Target, a bacterial DUF333 domain-containing protein: MRLILTLLTVGFCLAAPGAQAQSLANPASVNCGQKSGRLQIERRPDGGEYGVCVFVDNYQCEEWALFRGECPVGGLRVTGYVTPAARFCAITGGRYAVVSNSGSTSEQGVCALPGGKACNADAYYTGRCGR

Starting design, a 66-residue minibinder: MTYEERKALALREFEALVRRTGGRVTTADLMALIARIRRVYGAALYTESDLWPLFNEYYRRYVARQ

Backbone model:
């Protein structure tokens, strides 16, 4: 007969209005949804996070490259990028070129970034090189 | 600068922004701060993709402690 009383306090958690989670909407994430993509959060090996806007057929853009127009609306086909570093280069608006070990998990390459700087693709992916 | 040192510097900049706005940070405020961090400390060292979630985590903790 006393079990019913505990249900009454669960509904609203007694959270103070000032304790609500406060976040600024990321405008690149909003843009992803406006362009009919679905956002997925990924992490680089250095611990940095990034958002990937995923479209039909798993076409992808990194969310800020999409926002800036450096990755096309509707995304890029990613199946030809055999390593995470190669895919990261492409979806962030770079041009990827293979240097060695093409097609293997040990493939090495260069990322030509928007604005003209070139990075070793692994260095770019691990936050050691960038535009 | 190590990745952890870069994060610590960004967090100090976030704290300064939150203090100066009285905790009423707008999207435009954060975009401007991130652009400044990138210009002053190097765009290679900082990306919006690294900084935006770092700010939101900081800000959520800040609001929860008020």
């Amino acid at each position: 007969m006393r079990l019913i009383l505990t249900l009454l306090t669960v509904g609203f958690c007694l959270a103070a209005p000032g304790a609500q989670a406060q976040s600024l909407a990321n405008p690149a994430s909003v843009n992803c949804g406006q362009k009919s993509g679905r956002l997925q959060i990924e992490r680089r090996p250095d611990g940095g996070e990034y958002g990937v806007c995923v479209f039909v057929d798993n076409y992808q853009c990194e969310e800020w490259a999409l926002f800036r127009g450096e990755c096309p609306v509707g995304g890029l086909r990613v199946t030809g990028y055999v390593t995470p570093a190669a895919r990261f280069c492409a979806i962030t608006g770079g041009r990827y070129a293979v240097v060695s070990n093409s097609g293997s998990t040990s493939e090495q390459g260069v990322c030509a970034l928007p604005g003209g700087k070139a990075c070793n693709a692994d260095a770019y992916y691990t936050g050691r090189c960038g535009r | 600068m190590t990745y952890e040192e870069r994060k610590a510097l960004a967090l100090r900049e976030f704290e300064a922004l939150v203090r100066r706005t009285g905790g009423r940070v707008t999207t435009a405020d954060l975009m401007a701060l991130i652009a400044r961090i990138r210009r002053v400390y190097g765009a290679a060292l900082y990306t919006e993709s690294d900084l935006w979630p770092l700010f939101n985590e900081y800000y959520r903790r800040y609001v929860a402690r008020q």

The site spans the target's Gln20–Pro27 segment, the strands around Arg44–Gly51, a helix bearing Trp64, Phe67 and Arg68, and the C-terminal tail. All structures and effects on binding are computed from predicted interfaces, and none is measured. Edited residues are the binder's, and their partners are the target's.

Round 1 introduces T27W/A43Q. Thr27, in helix 2, rests on target Pro27, and loop residue Ala43 grazes Arg131. The pair is predicted to be strongly deleterious. No reliable pose emerges; an indole may be too bulky here, though the glutamine could also contribute.

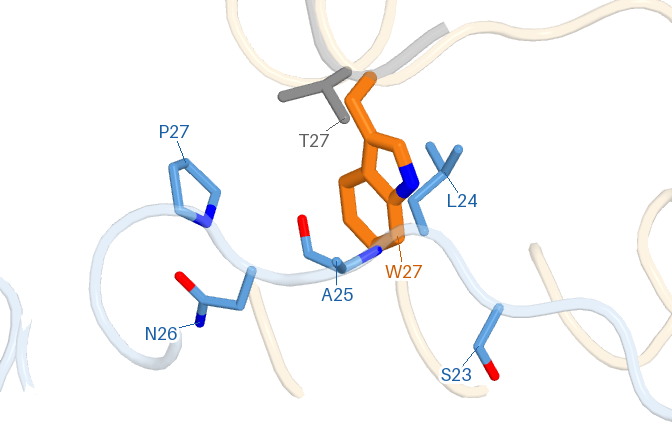
T27W overlaid on the earlier pose near target Leu24 and Pro27, with the old side chain gray, the new orange and the target blue. In every panel, a dashed line is a polar contact in that particular model; the text goes by what most predictions agree on, which may be fewer bonds.

Round 2, T27I/D50W, changes the same threonine along with Asp50 of helix 3, which forms a salt bridge with target Arg44. The predicted effect is deleterious, and the binder's placement is uncertain. Tryptophan cannot supply the charge pairing, which is one possible cost.

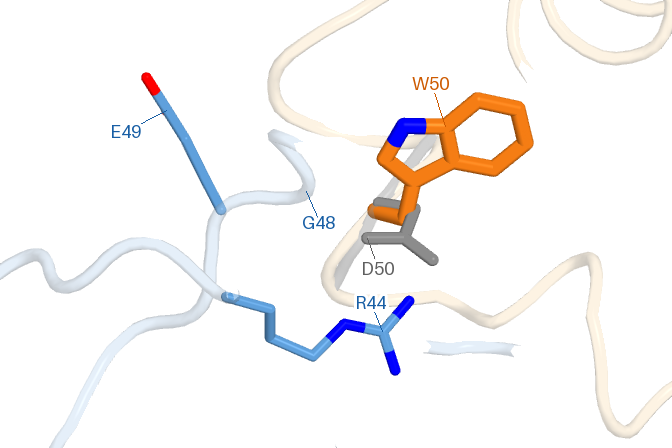
D50W overlaid on the earlier pose near target Arg44, Gly48 and Glu49.

Round 3 tests V25M/T27V, at a loop valine that brushes target Leu24 and the threonine against Pro27. This is predicted to be deleterious, with no dependable pose. Valine keeps threonine's shape without its hydroxyl, so either that group or the methionine's extra length may matter.

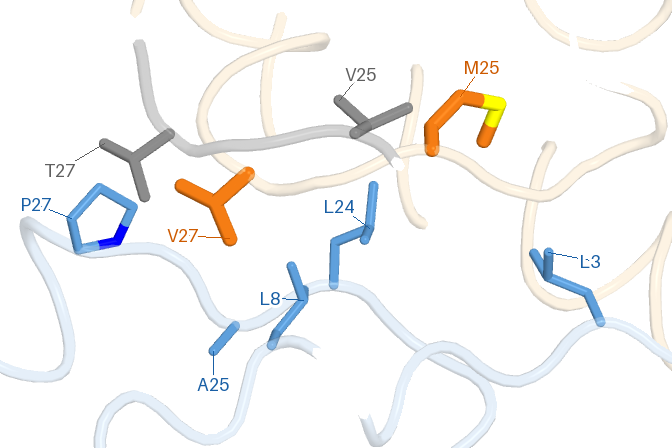
V25M/T27V with target Leu24, Ala25 and Pro27.

In round 4, W52Y/N56E alters two helix 3 residues that hydrogen-bond to the target's Leu24 backbone. Trp52 also lies against Ala25, Asn26, Pro27 and Trp64, and Asn56 against Ser23. The prediction is deleterious, and the docking is unresolved. A smaller ring and a longer, charged side chain may both fit this backbone poorly.

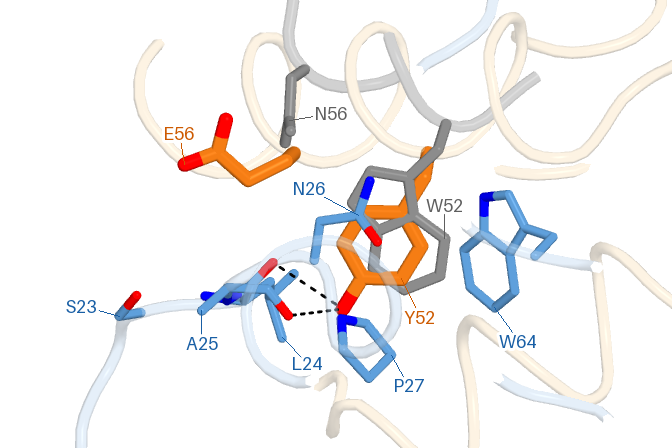
W52Y/N56E with target Ser23–Pro27 and Trp64.

Round 5 makes T27S/M31W in helix 2, where Thr27 meets target Pro27 and Met31 lightly touches Pro27, Trp64 and Phe67. A strongly deleterious effect is predicted, without a trustworthy pose. Serine gives up a packing methyl, while tryptophan may crowd the target's rings.

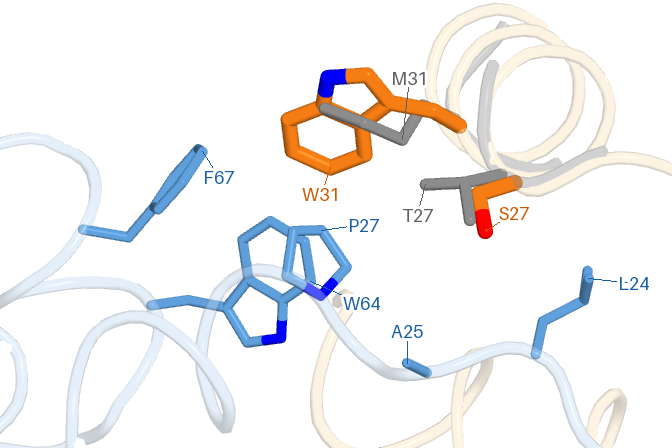
T27S/M31W overlaid on the earlier pose near target Pro27, Trp64 and Phe67.

Round 6, D50L/W52I, replaces the aspartate paired with target Arg44 and the tryptophan spanning Leu24–Pro27 and Trp64. It is predicted to be strongly deleterious, and no convincing complex forms. Neither aliphatic side chain can make its predecessor's polar bond, and isoleucine probably covers less surface.

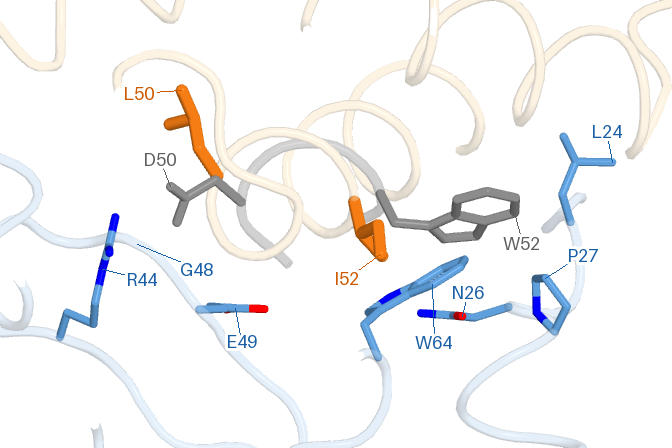
D50L/W52I overlaid on the earlier pose near target Leu24, Pro27, Arg44 and Trp64.

Round 7 brings A44G/V63Y. Loop residue Ala44 sits on target Gly130, and Val63, in helix 3, skims Gln20 and Gln22. The pair is predicted to be strongly beneficial and is carried forward. Gly44 lightly touches target Arg44 and Gly127–Arg131, Tyr63 has no consistent partner, and binder Met31 now packs against Trp64. Glycine may let the loop settle along the tail, but these sparse contacts do not explain the gain.

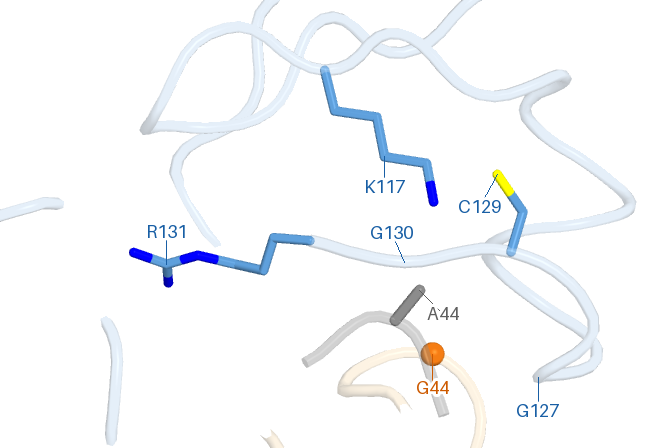
A44G with target Gly127, Cys129, Gly130 and Arg131.

Round 8 adds A28E/P53M. Ala28, in helix 2, has no regular partner, and Pro53, in helix 3, grazes target Glu49. The predicted effect is strongly beneficial, making this the best design so far, with both edits retained. Met53 packs on Glu49, while Glu28 makes no lasting contact. Elsewhere, binder Arg6 gains a hydrogen bond to the Gly127 backbone and Met31 packs on Pro27. Removing proline may regularize the helix as well as extend its reach, though the edits are not tested separately.

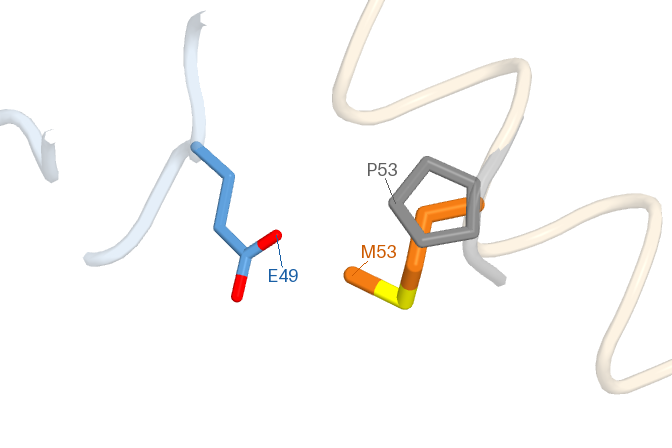
P53M with target Glu49.

Round 9 tests R6Q/S49A. Arg6, in helix 1, forms a salt bridge with target Asp46 and bonds to Gly127; Ser49, in helix 3, lies on Tyr50 and hydrogen-bonds to Glu63. The outcome is predicted to be strongly deleterious, with no reliable pose. Losing a charge and a hydroxyl plausibly leaves two target carboxylates without partners.

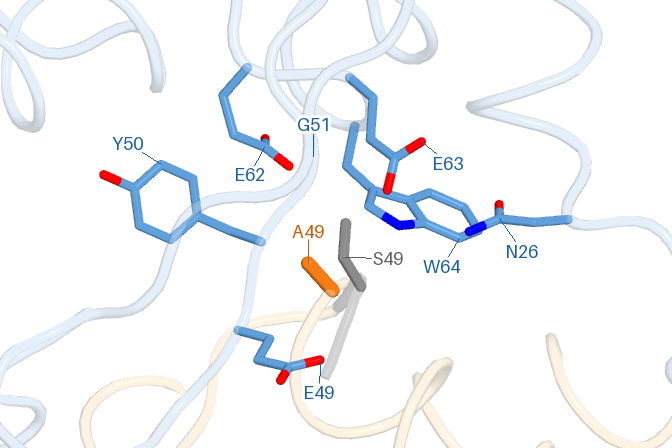
S49A with target Tyr50, Glu62 and Glu63.

In round 10, T47Y/F55M changes a loop threonine that packs on target Arg44 and Tyr50 and bonds to the Glu49 backbone, plus a helix 3 phenylalanine on Leu24. The prediction is strongly deleterious. Tyr47 only brushes Arg44 and Tyr124, and Met55 has no stable contact. The strand seems to suit a compact hydroxyl residue, and Leu24 a broad ring.

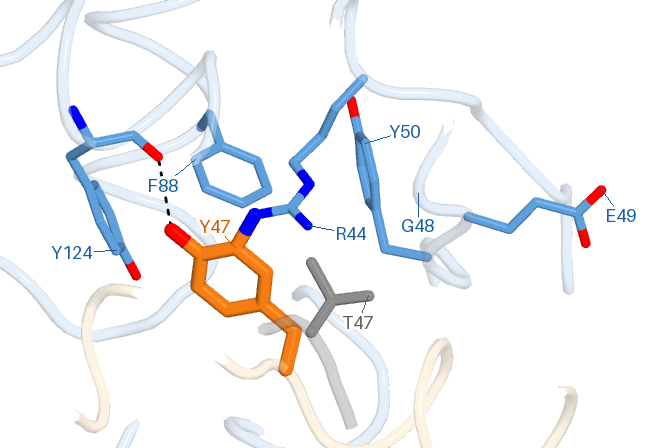
T47Y with target Arg44, Glu49, Tyr50 and Tyr124.

Round 11 makes E48L/R60T in helix 3. Glu48 lies on target Trp64 and pairs with Arg68, despite nearby Glu62; Arg60 rests on Gln22. These edits are predicted to be strongly deleterious, leaving the pose uncertain. Leucine forfeits the salt bridge, and threonine may be too short to reach Gln22.

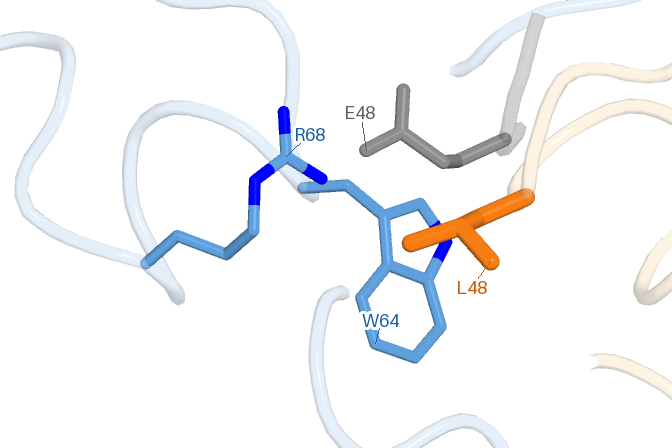
E48L with target Trp64 and Arg68.

Round 12 is Y41F/N56D. Tyr41, in helix 2, shares a backbone hydrogen bond with target Arg131, while Asn56 contacts Ser23 and bonds to Leu24. A strongly deleterious effect is predicted. Asp56 keeps both contacts, but Phe41 disengages and binder Leu45 loses its backbone bond to Cys129. The tyrosine hydroxyl may indirectly position the binder against the tail, although the new charge could also be costly.

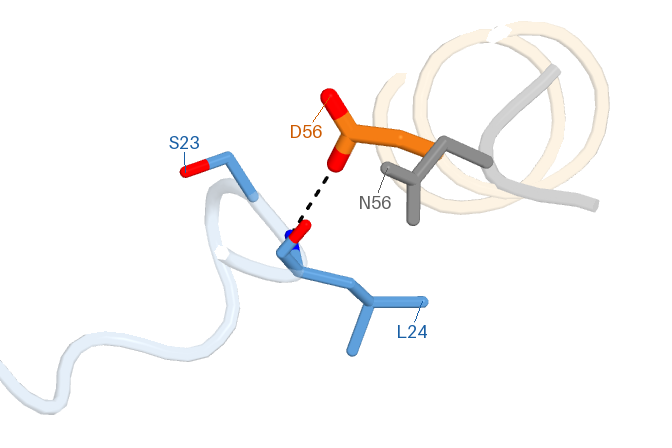
N56D with target Ser23 and Leu24.

Round 13, T27E/M31F, edits two residues that pack on target Pro27, with Met31 also reaching Phe67. The change is predicted to be strongly deleterious. Glu27 leaves Pro27 and merely skims Leu24 and Ala25, while Phe31 trades Phe67 for Trp64. A charged side chain is probably ill suited to this nonpolar patch.

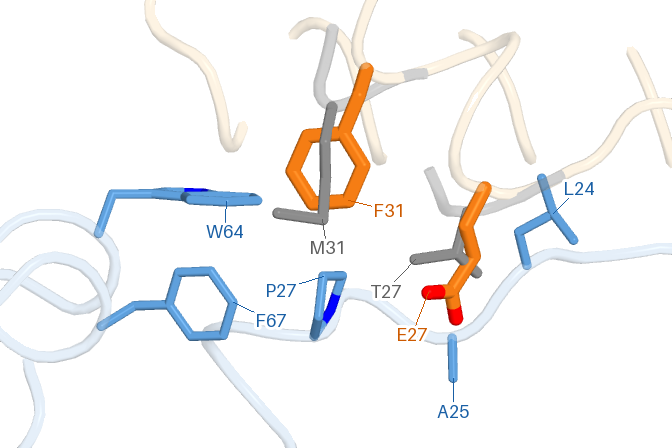
T27E/M31F with target Leu24, Pro27, Trp64 and Phe67.

Round 14 introduces A43S/Y46F in the loop, where Ala43 grazes target Leu113 and Tyr124, and Tyr46 grazes Arg44. The pair is predicted to be neutral and is not kept. Ser43 packs on Arg131 and bonds to its backbone, while Phe46 makes no persistent contact. The new bond may be offset by losses between binder Arg6 and Gly127 and between binder Leu45 and Arg44.

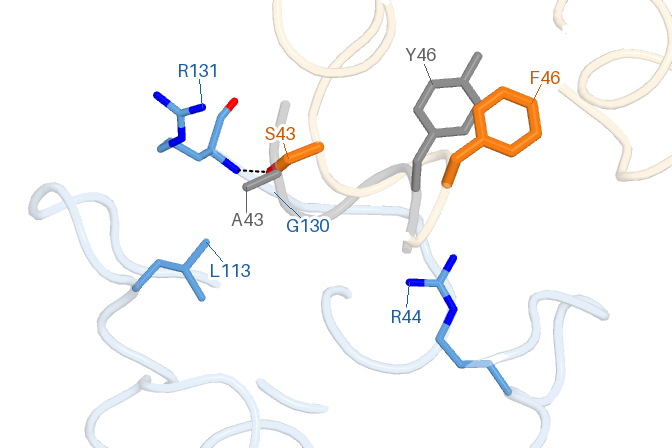
A43S/Y46F with target Arg44, Leu113 and Arg131.

Round 15 tests V25F/W52Y, at the valine brushing target Leu24 and the tryptophan that covers Leu24–Pro27 and Trp64. The predicted result is strongly deleterious. Phe25 packs on Leu24, but the binder shifts, and Tyr52 loses both packing and hydrogen bonding there. Tyrosine may be unable to satisfy the whole tryptophan site at once.

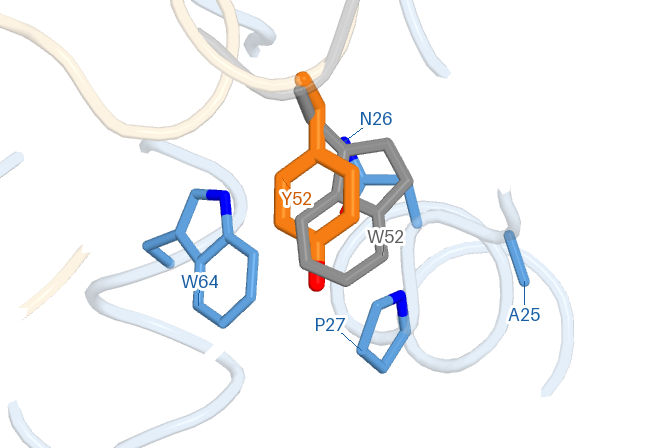
W52Y near target Ala25–Pro27 and Trp64, with the old binder overlaid on the new pose.

In round 16, N56G/R60Q replaces the asparagine engaging target Ser23 and Leu24 and the arginine on Gln22. This is predicted to be strongly deleterious. The pose moves, Gly56 loses contact and Gln60 only just reaches Ala21. Glycine offers no side chain for bonding and may also loosen the helix.

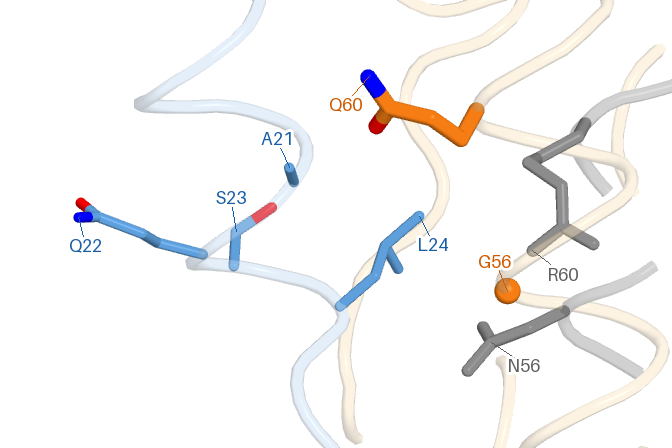
N56G/R60Q with target Ala21–Leu24.

Round 17 combines Y3R/W52Y. Tyr3, in helix 1, rests on target Gly47, and Trp52 bridges the Leu24 segment and Trp64. Again the prediction is strongly deleterious. Tyr52 keeps the Leu24 bond but misses Pro27 and Trp64, consistent with too small a ring. Arg3 approaches target Arg44, probably unfavorably, and binder Arg6 loses its Asp46 salt bridge.

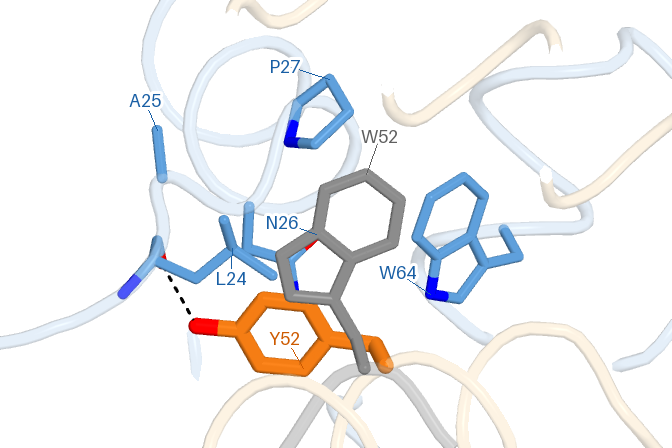
W52Y with target Leu24–Pro27 and Trp64.

Round 18 makes R6E/Y41F, changing the arginine that engages target Asp46 and Gly127 and the tyrosine whose backbone bonds to Arg131. The pair is predicted to be strongly deleterious. Neither new residue holds a contact, and the bond from binder Leu45 to Cys129 disappears. Asp46 likely disfavors glutamate, and the tail loosens as it did with Y41F before.

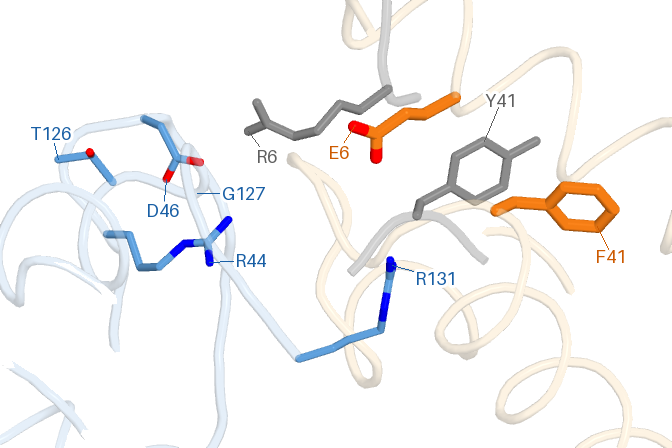
R6E/Y41F with target Asp46, Gly127 and Arg131.

Round 19 introduces G42S/D50P. Loop residue Gly42 skims target Gly130 and Arg131; Asp50 now lies along Gly48 and Glu49, bonding to the latter's backbone despite their like charges. The predicted effect is strongly deleterious. Ser42 has no steady partner, and Pro50 keeps only its packing on Glu49. Proline lacks both a backbone NH and a polar side chain, which plausibly explains the lost bonds.

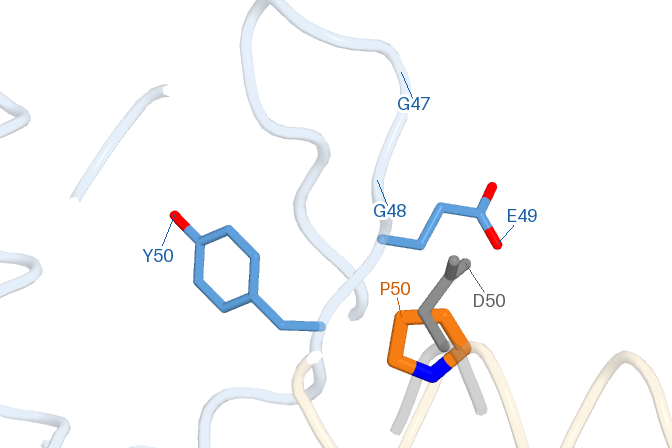
D50P with target Gly47–Tyr50.

The best design overall comes from round 8 and carries A28E/A44G/P53M/V63Y: MTYEERKALALREFEALVRRTGGRVTTEDLMALIARIRRVYGAGLYTESDLWMLFNEYYRRYYARQ

It is predicted to bind far better than the start, with a confidently modelled interface. In this complex, binder Tyr63 bonds to target Gln20 and packs on Gln22, and the binder's Gly44 backbone bonds to target Arg44.

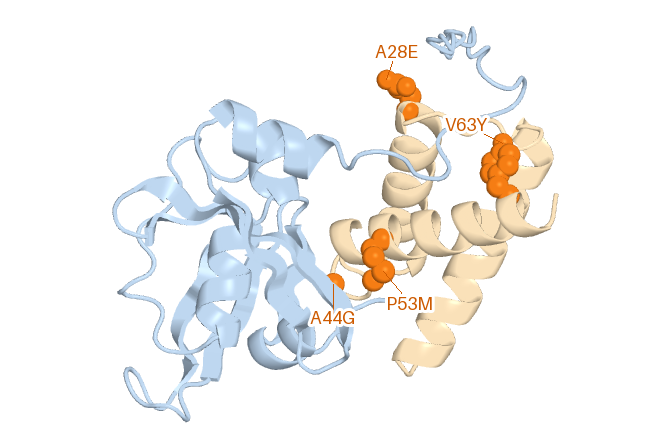
The final complex, with the target pale blue, the binder pale orange and side chains that differ from the start as orange spheres.

Because every round pairs two edits, preferences at single positions remain inferences. Along the target's Leu24–Pro27 segment and Trp64, the predictions favor binder Trp52 for its broad ring and hydrogen bond, supported by aromatic Phe55, the Asn56 amide, compact Thr27 and flexible Met31. Along the target's Arg44–Tyr50 stretch, they favor the small polar binder residues Thr47, Ser49 and Asp50, with methionine at 53. Binder Arg6 and Glu48 supply charges complementary to target Asp46 and Arg68, while binder Tyr41 and a loop containing Gly44 follow the target's tail through backbone bonds. They disfavor smaller residues at binder position 52, bulk at 47, aromatics at 31, any tested replacement of Thr27, proline at 50, and changes that remove either salt bridge.